# Mutating a helical minibinder against a Gemmata VRR-NUC domain

The target was a VRR-NUC domain protein from Gemmata sp. SH-PL17, and the sequence used may represent just one domain of it. The site spanned several strands, their neighboring loops and one face of a helix.

Target sequence: MLTQAGVNPVLGLSEAKFQSKVTALATAEGWEWFHVYDSRLCPAGFPDLVVIRTGVLVVAELKVGRNKTTADQEKWLALFESIAGTRVFRWRPEHWFAIYAELTGKRN

Starting binder, 87 residues: DPYEDYVEELRQFVEAIRRQRGSFTPAQRRALHRIRKRLVRAAIRQLREELREASRSDSEEGREERRQIRRALSQAEDLYEEVERDQ

Computed backbone of the complex, before any changes:
Amino acid sequence: MLTQAGVNPVLGLSEAKFQSKVTALATAEGWEWFHVYDSRLCPAGFPDLVVIRTGVLVVAELKVGRNKTTADQEKWLALFESIAGTRVFRWRPEHWFAIYAELTGKRN
Amino acid sequence: DPYEDYVEELRQFVEAIRRQRGSFTPAQRRALHRIRKRLVRAAIRQLREELREASRSDSEEGREERRQIRRALSQAEDLYEEVERDQ
């Protein structure tokens, strides 16, 4: 599951499975997280994932395939990014090694 | 019950930020306060809309859905008051 040199465990996964791998990693690394399962009840464009650990806030849109961020999503990401100490990402499966580095603090 | 489940997720988000309040700067706390209010207000607005839609049915299924929505709405309104007080 964890990254090895030359192996990306999330390539080709559905969005749901990609999201599950990211949240599993966040849990294993001690992050609390909020993931939108029913966007009907959220403000339009609210980020897919917010993770929190000891005053560190990471906010991410999780996308697969040809899906792009909407204007509403970009507005929310900009709002979060304006908060000092907050890191904002547009993560796709091909970014797995960067995701791993961010959530663990390690480089593979 | 998708309505109550979502409101419980919002409560967990609010609580996670509250638990870590001391680790955030004042600017972060102010921004997170606004974000939490917007989230909970949006949920309340949508729950009210869902209740209006469910009120168009006389069926037993429609009555049960209204009960679920009303419970979730009460919980979201309580959560909003808590967020308002947290500043």

At the outset, the binder's first helix lay across target strand residues F34, V50 and I52. Its second helix ran from target helix residues W76, L79 and F80 to the loop containing R40, L41 and P43. All structures and outcomes here were computed, and none was measured at the bench.

Each step added mutations to the current lead, meaning the best design up to that point, and was compared with it. Mutations always refer to the binder.

## 1. F13W + Q46Y

With F13W + Q46Y, predicted binding was weaker. In helix 1, F13 had rested on target F34, V50 and I52, while Q46 in helix 2 had touched target R40 and L41. The mutant could not be placed reliably, so its contacts were unknown. Either larger ring might have crowded the interface, and the starting design remained the lead.

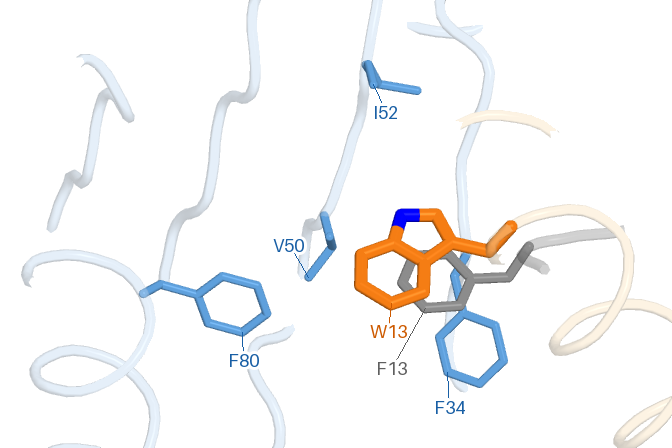
F13W beside target F34, V50, I52 and F80, with the old side chain in gray, the new one in orange and target residues in blue. Each close-up shows one of several predicted models, with close polar atoms joined by dashes; a bond that most other predictions lack is treated as absent in the text.

## 2. Q20H

Q20H made predicted binding stronger and became the current lead. Late in helix 1, histidine kept glutamine's hydrogen bond to target E32 and its contact with R53, trading backbone bonds to T54 and G55 for packing against I52. Binder S23 now bonded to the target G55 backbone, and binder F24 shifted onto target I52. A ring that can both hydrogen-bond and pack probably suited this partly polar, partly greasy edge.

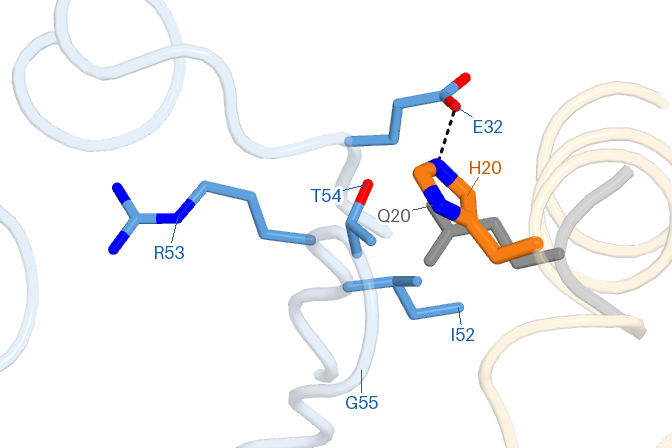
Q20H with target E32, I52, R53, T54 and G55.

## 3. F24V

The predicted effect of F24V was strongly negative, and it was dropped. From the loop between the first two helices, phenylalanine had reached target I52, whereas valine made no lasting contact. Binder I35 also lost target F46 and W76. A short, beta-branched side chain may have supported the loop poorly and unsettled helix 2.

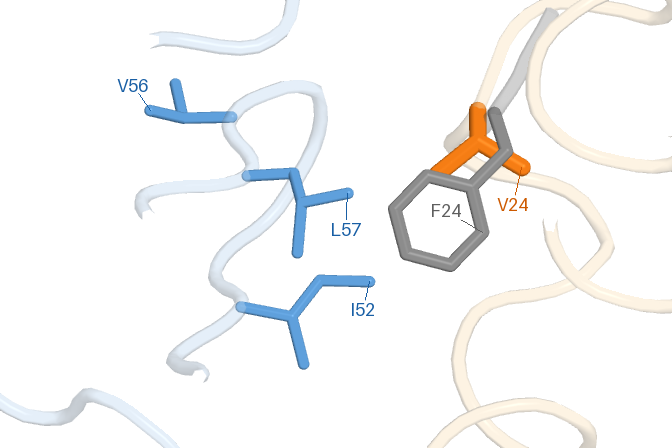
F24V near target I52, V56 and L57.

## 4. E9Q + A42T

Predicted binding grew stronger with E9Q + A42T, and both were carried forward. In helix 1, E9 had leaned on target Y37, while Q9 packed on F34 and hydrogen-bonded to the H35 backbone. Unlike a carboxylate, an amide can donate such a bond. In helix 2, threonine added target C42 to alanine's contact with P43. Either change could have supplied the gain.

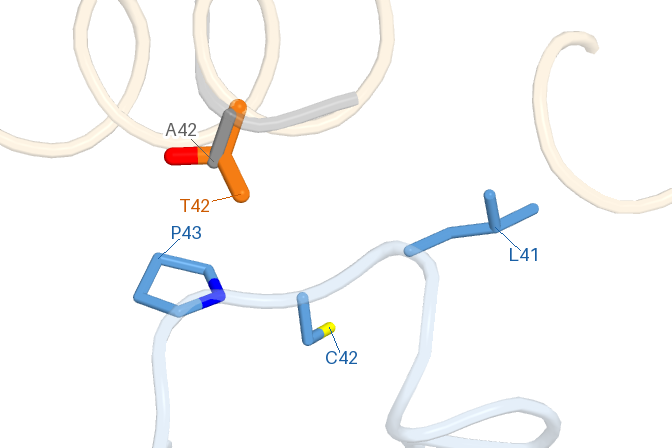
A42T beside target L41, C42 and P43.

## 5. Y6F + I17P

Y6F + I17P left predicted binding much weaker, so neither was kept. In helix 1, F6 retained tyrosine's contacts with target L41 and C42 but lost F34. P17, like the isoleucine before it, only grazed target I52. Binder L10 and F13 also lost contacts along the strands. Proline lacks the backbone NH that a helix needs, making it the likelier culprit, though it was not tested alone.

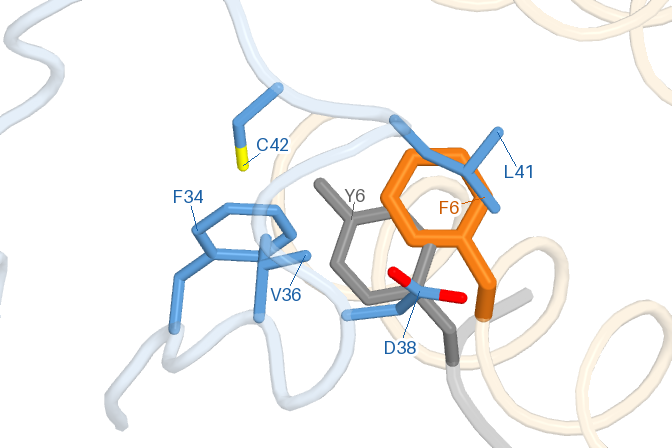
Y6F among target F34, V36, D38, L41 and C42.

## 6. Q46K + E77R

Q46K + E77R had a positive predicted effect and gave a new lead. Q46 had packed on target R40 and L41 and bonded to the R40 backbone, but lysine kept only L41. Position 77, in helix 3, stayed clear of the target. The contacts did not explain the improvement.

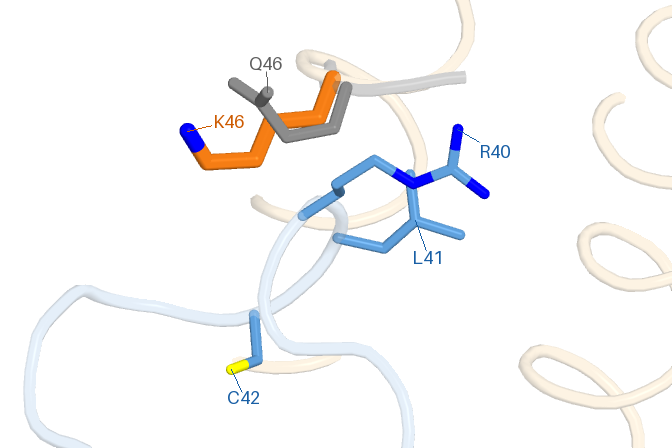
Q46K next to target R40, L41 and C42.

## 7. Y6Q + S23G + L47A

Predicted binding was weaker for Y6Q + S23G + L47A, and the lead stood. Q6 gave up packing on target F34 and C42, instead touching D38 and bonding to the R40 and L41 backbone. At the end of helix 1, G23 lost serine's hold on target T54 and G55, while A47 in helix 2 largely withdrew from target L41. The new hydrogen bonds apparently did not offset these losses.

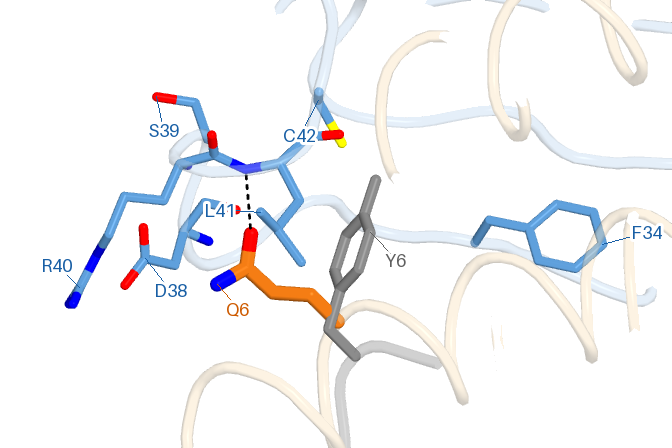
Y6Q with target F34 and the loop from D38 to C42.

## 8. Y6Q + E50Y

For Y6Q + E50Y, the predicted effect was negative, and the pair was discarded. Q6 made the same exchange as before, and binder Q9 lost target H35 and Y37. In helix 2, E50 had by now only brushed target R40, whereas Y50 packed on R40 and L41 and bonded to the R40 backbone. Both weaker designs shared Y6Q, suggesting that a flexible amide was a poor substitute for the ring.

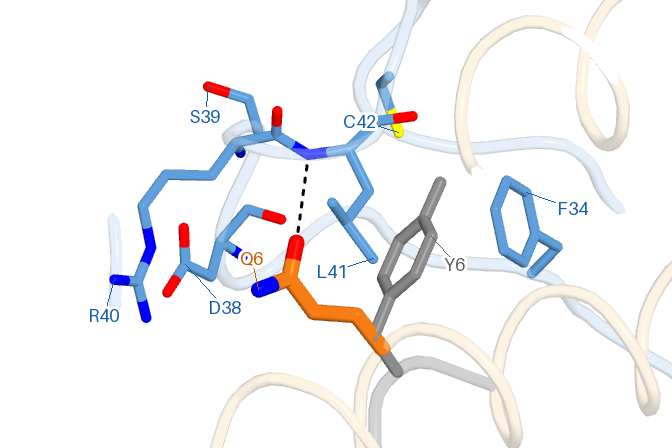
Y6Q shown against target F34, D38, R40, L41 and C42.

## 9. A16I + F24L + E50Y

A16I + F24L + E50Y gave stronger predicted binding, and all three entered the lead. In helix 1, isoleucine extended alanine's contact with target E32 to hydrophobic I52. L24 left I52 and just grazed target L57, while Y50 again covered target R40 and L41. Binder Q28 gained target L57 and a bond to the G85 backbone.

No mutation could be credited alone. Still, position 24 evidently did not have to touch target I52, so valine's problem may have been its shape.

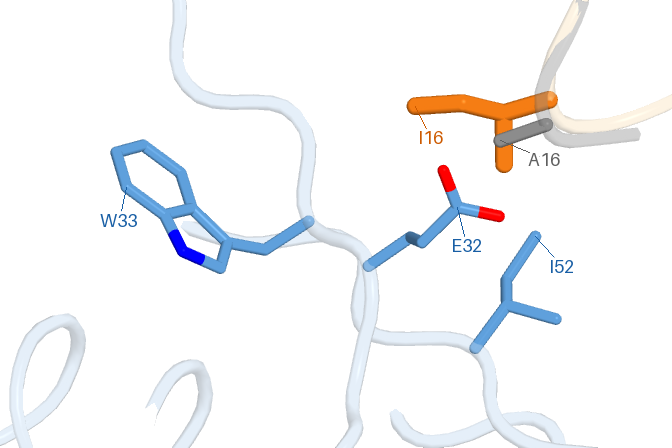
A16I beside target E32, W33 and I52.

## 10. Q9T + Q28T

Predicted binding weakened with Q9T + Q28T, which was set aside. T9 touched target F34 but lost Y37 and the H35 backbone bond. Early in helix 2, T28 kept target I83 but lost L57 and the hydrogen bonds to G85 and T86. Threonine was probably too short to reach glutamine's partners.

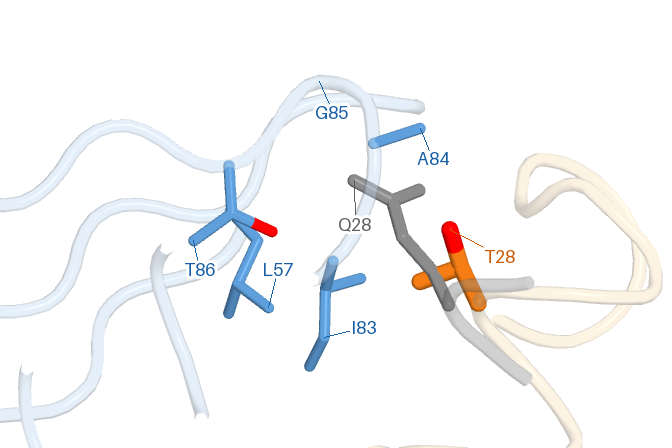
Q28T near target L57, I83, G85 and T86.

## 11. E8R + S23G

E8R + S23G left predicted binding about the same, and the lead was retained. Position 8, in helix 1, had no stable target contact with either charge. G23 lost target T54 and the G55 backbone bond, apparently at little cost.

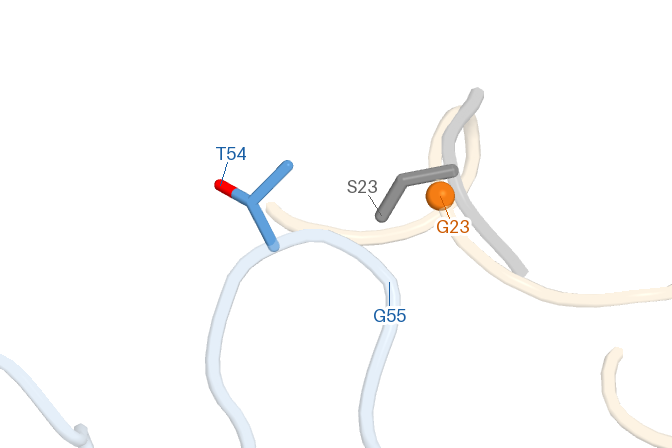
S23G beside target T54 and G55.

## 12. S23G

Alone, S23G had an essentially neutral predicted effect and was not adopted. Serine's contacts with target T54 and G55 again faded, and binder I16 lost target I52. The hydrogen bond seemed dispensable, perhaps because water could replace it at this edge.

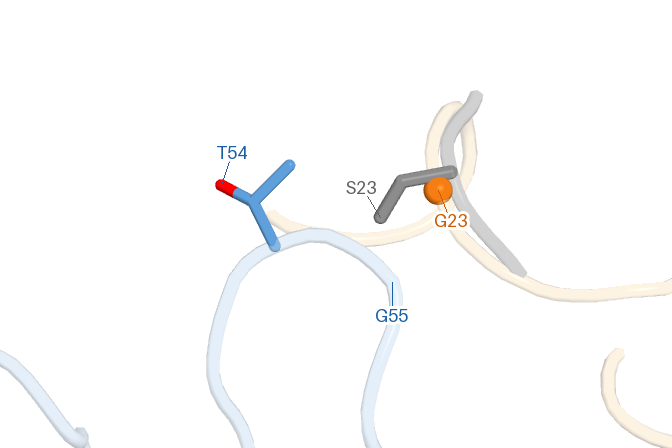
S23G and target loop residues T54 and G55.

## 13. S23G + E64R

Predicted binding hardly changed with S23G + E64R, so the lead stayed. Glycine once more only skimmed target G55. Position 64, in helix 3, engaged the target neither before nor after its charge was reversed.

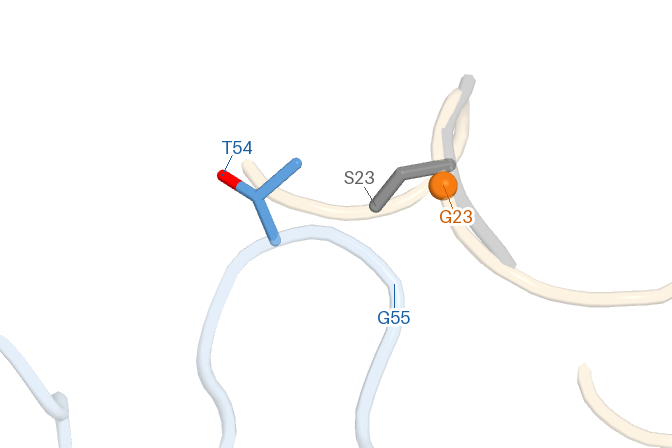
S23G with target T54 and G55 drawn alongside.

## 14. Q9A + L47A

Q9A + L47A was roughly neutral for predicted binding and was not kept. A9 exchanged target H35 and Y37 for F34, and A47 nearly lost target L41. Meanwhile, binder Y3 settled against target R40 and L41, possibly compensating. Losing Q9's hydrogen bond was tolerable here, which pointed tentatively to Q28T as the liability in step 10.

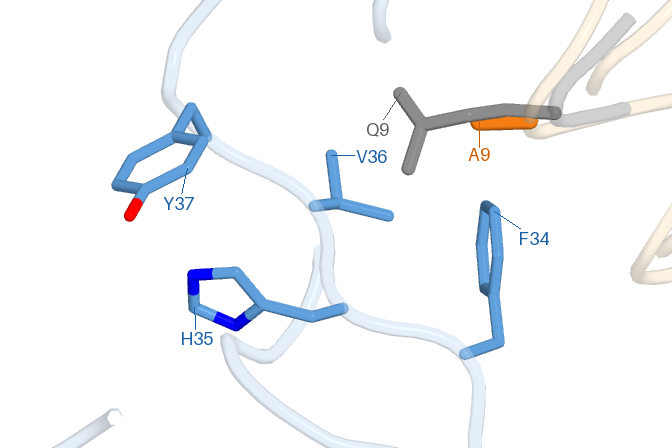
Q9A near target F34, H35, V36 and Y37.

## 15. E8R

By itself, E8R made no clear difference to predicted binding, leaving the lead in place. Neither side chain held on to the target. Binder L24 replaced I16 against target I52, a seemingly even exchange.

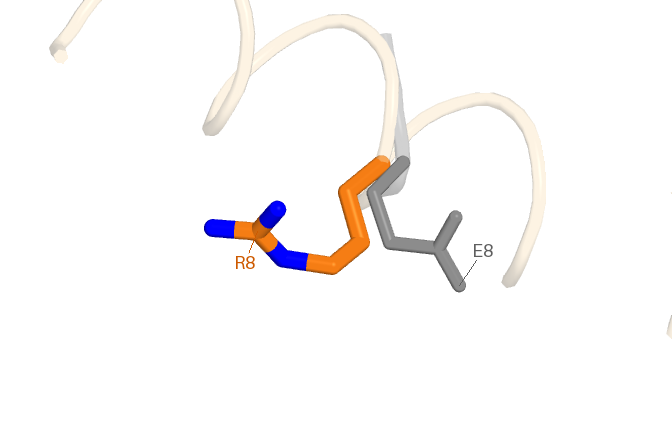
E8R, with no target residue close enough to be drawn.

## 16. R38E + L39I

The predicted effect of R38E + L39I was negative, and both were dropped. In helix 2, R38 had lain against target W76, which glutamate scarcely reached. I39 kept leucine's contacts with target P43 and F46 but lost F34. Arginine's long, positive side chain suits a tryptophan face, so its loss was a plausible cause, although isoleucine's branching may also have mattered.

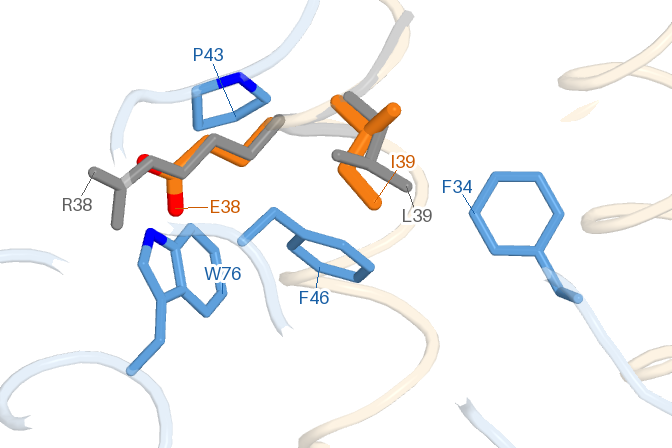
L39I and R38E with target F34, P43, F46 and W76.

## 17. R29Q + L47A

With R29Q + L47A, predicted binding was stronger, and this became the lead. Position 29, in helix 2, made no lasting target contact in either form. A47 again retreated from target L41, while binder P2 gained target R40 and Y3 gained R40 and L41. The smaller residue may have made room for the start of helix 1. However, L47A had also appeared in a weaker design and a neutral one, so any benefit depended on context or came from R29Q.

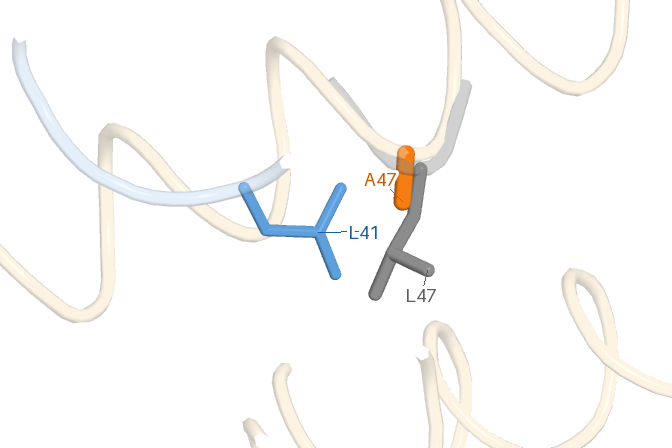
L47A beside target L41.

## The resulting design

The best design came from step 17 and carried E9Q + A16I + Q20H + F24L + R29Q + A42T + Q46K + L47A + E50Y + E77R. Its interface was modelled with confidence, and its predicted binding was much stronger than at the start.

Final binder: DPYEDYVEQLRQFVEIIRRHRGSLTPAQQRALHRIRKRLVRTAIRKAREYLREASRSDSEEGREERRQIRRALSQARDLYEEVERDQ

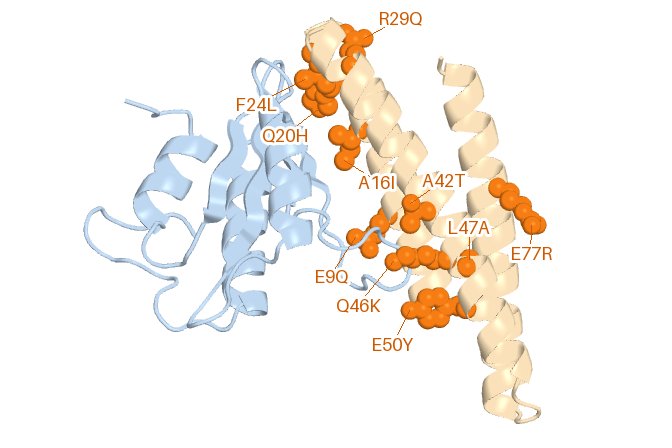
The whole final complex, with the target in pale blue, the binder in pale orange and side chains that differ from the start as orange spheres.

## What the target favored

The predictions favored a hydrophobic center, with binder L10 and F13 on target F34, I16 on target I52, and I35 and L39 against the surface formed by target P43, F46, W76, L79 and F80. Binder R38 added a long side chain over target W76. The better designs also covered the target's R40 to P43 loop with binder Y3, Y6, T42, K46 and Y50.

At the edges, the predictions favored polar side chains able to pack as well as hydrogen-bond. Binder H20, beside target E32 and I52, was the only gain isolated to a single mutation, while Q28 reached target I83 and T86. Binder positions 8, 23 and 64 appeared permissive.

The clearest thing to avoid was valine at binder position 24, where phenylalanine and leucine both featured in leads. On evidence from combined mutations only, the predictions also disfavored proline within helix 1, replacing Y6, shortening Q28, larger rings at positions 13 and 46 together, and R38E + L39I.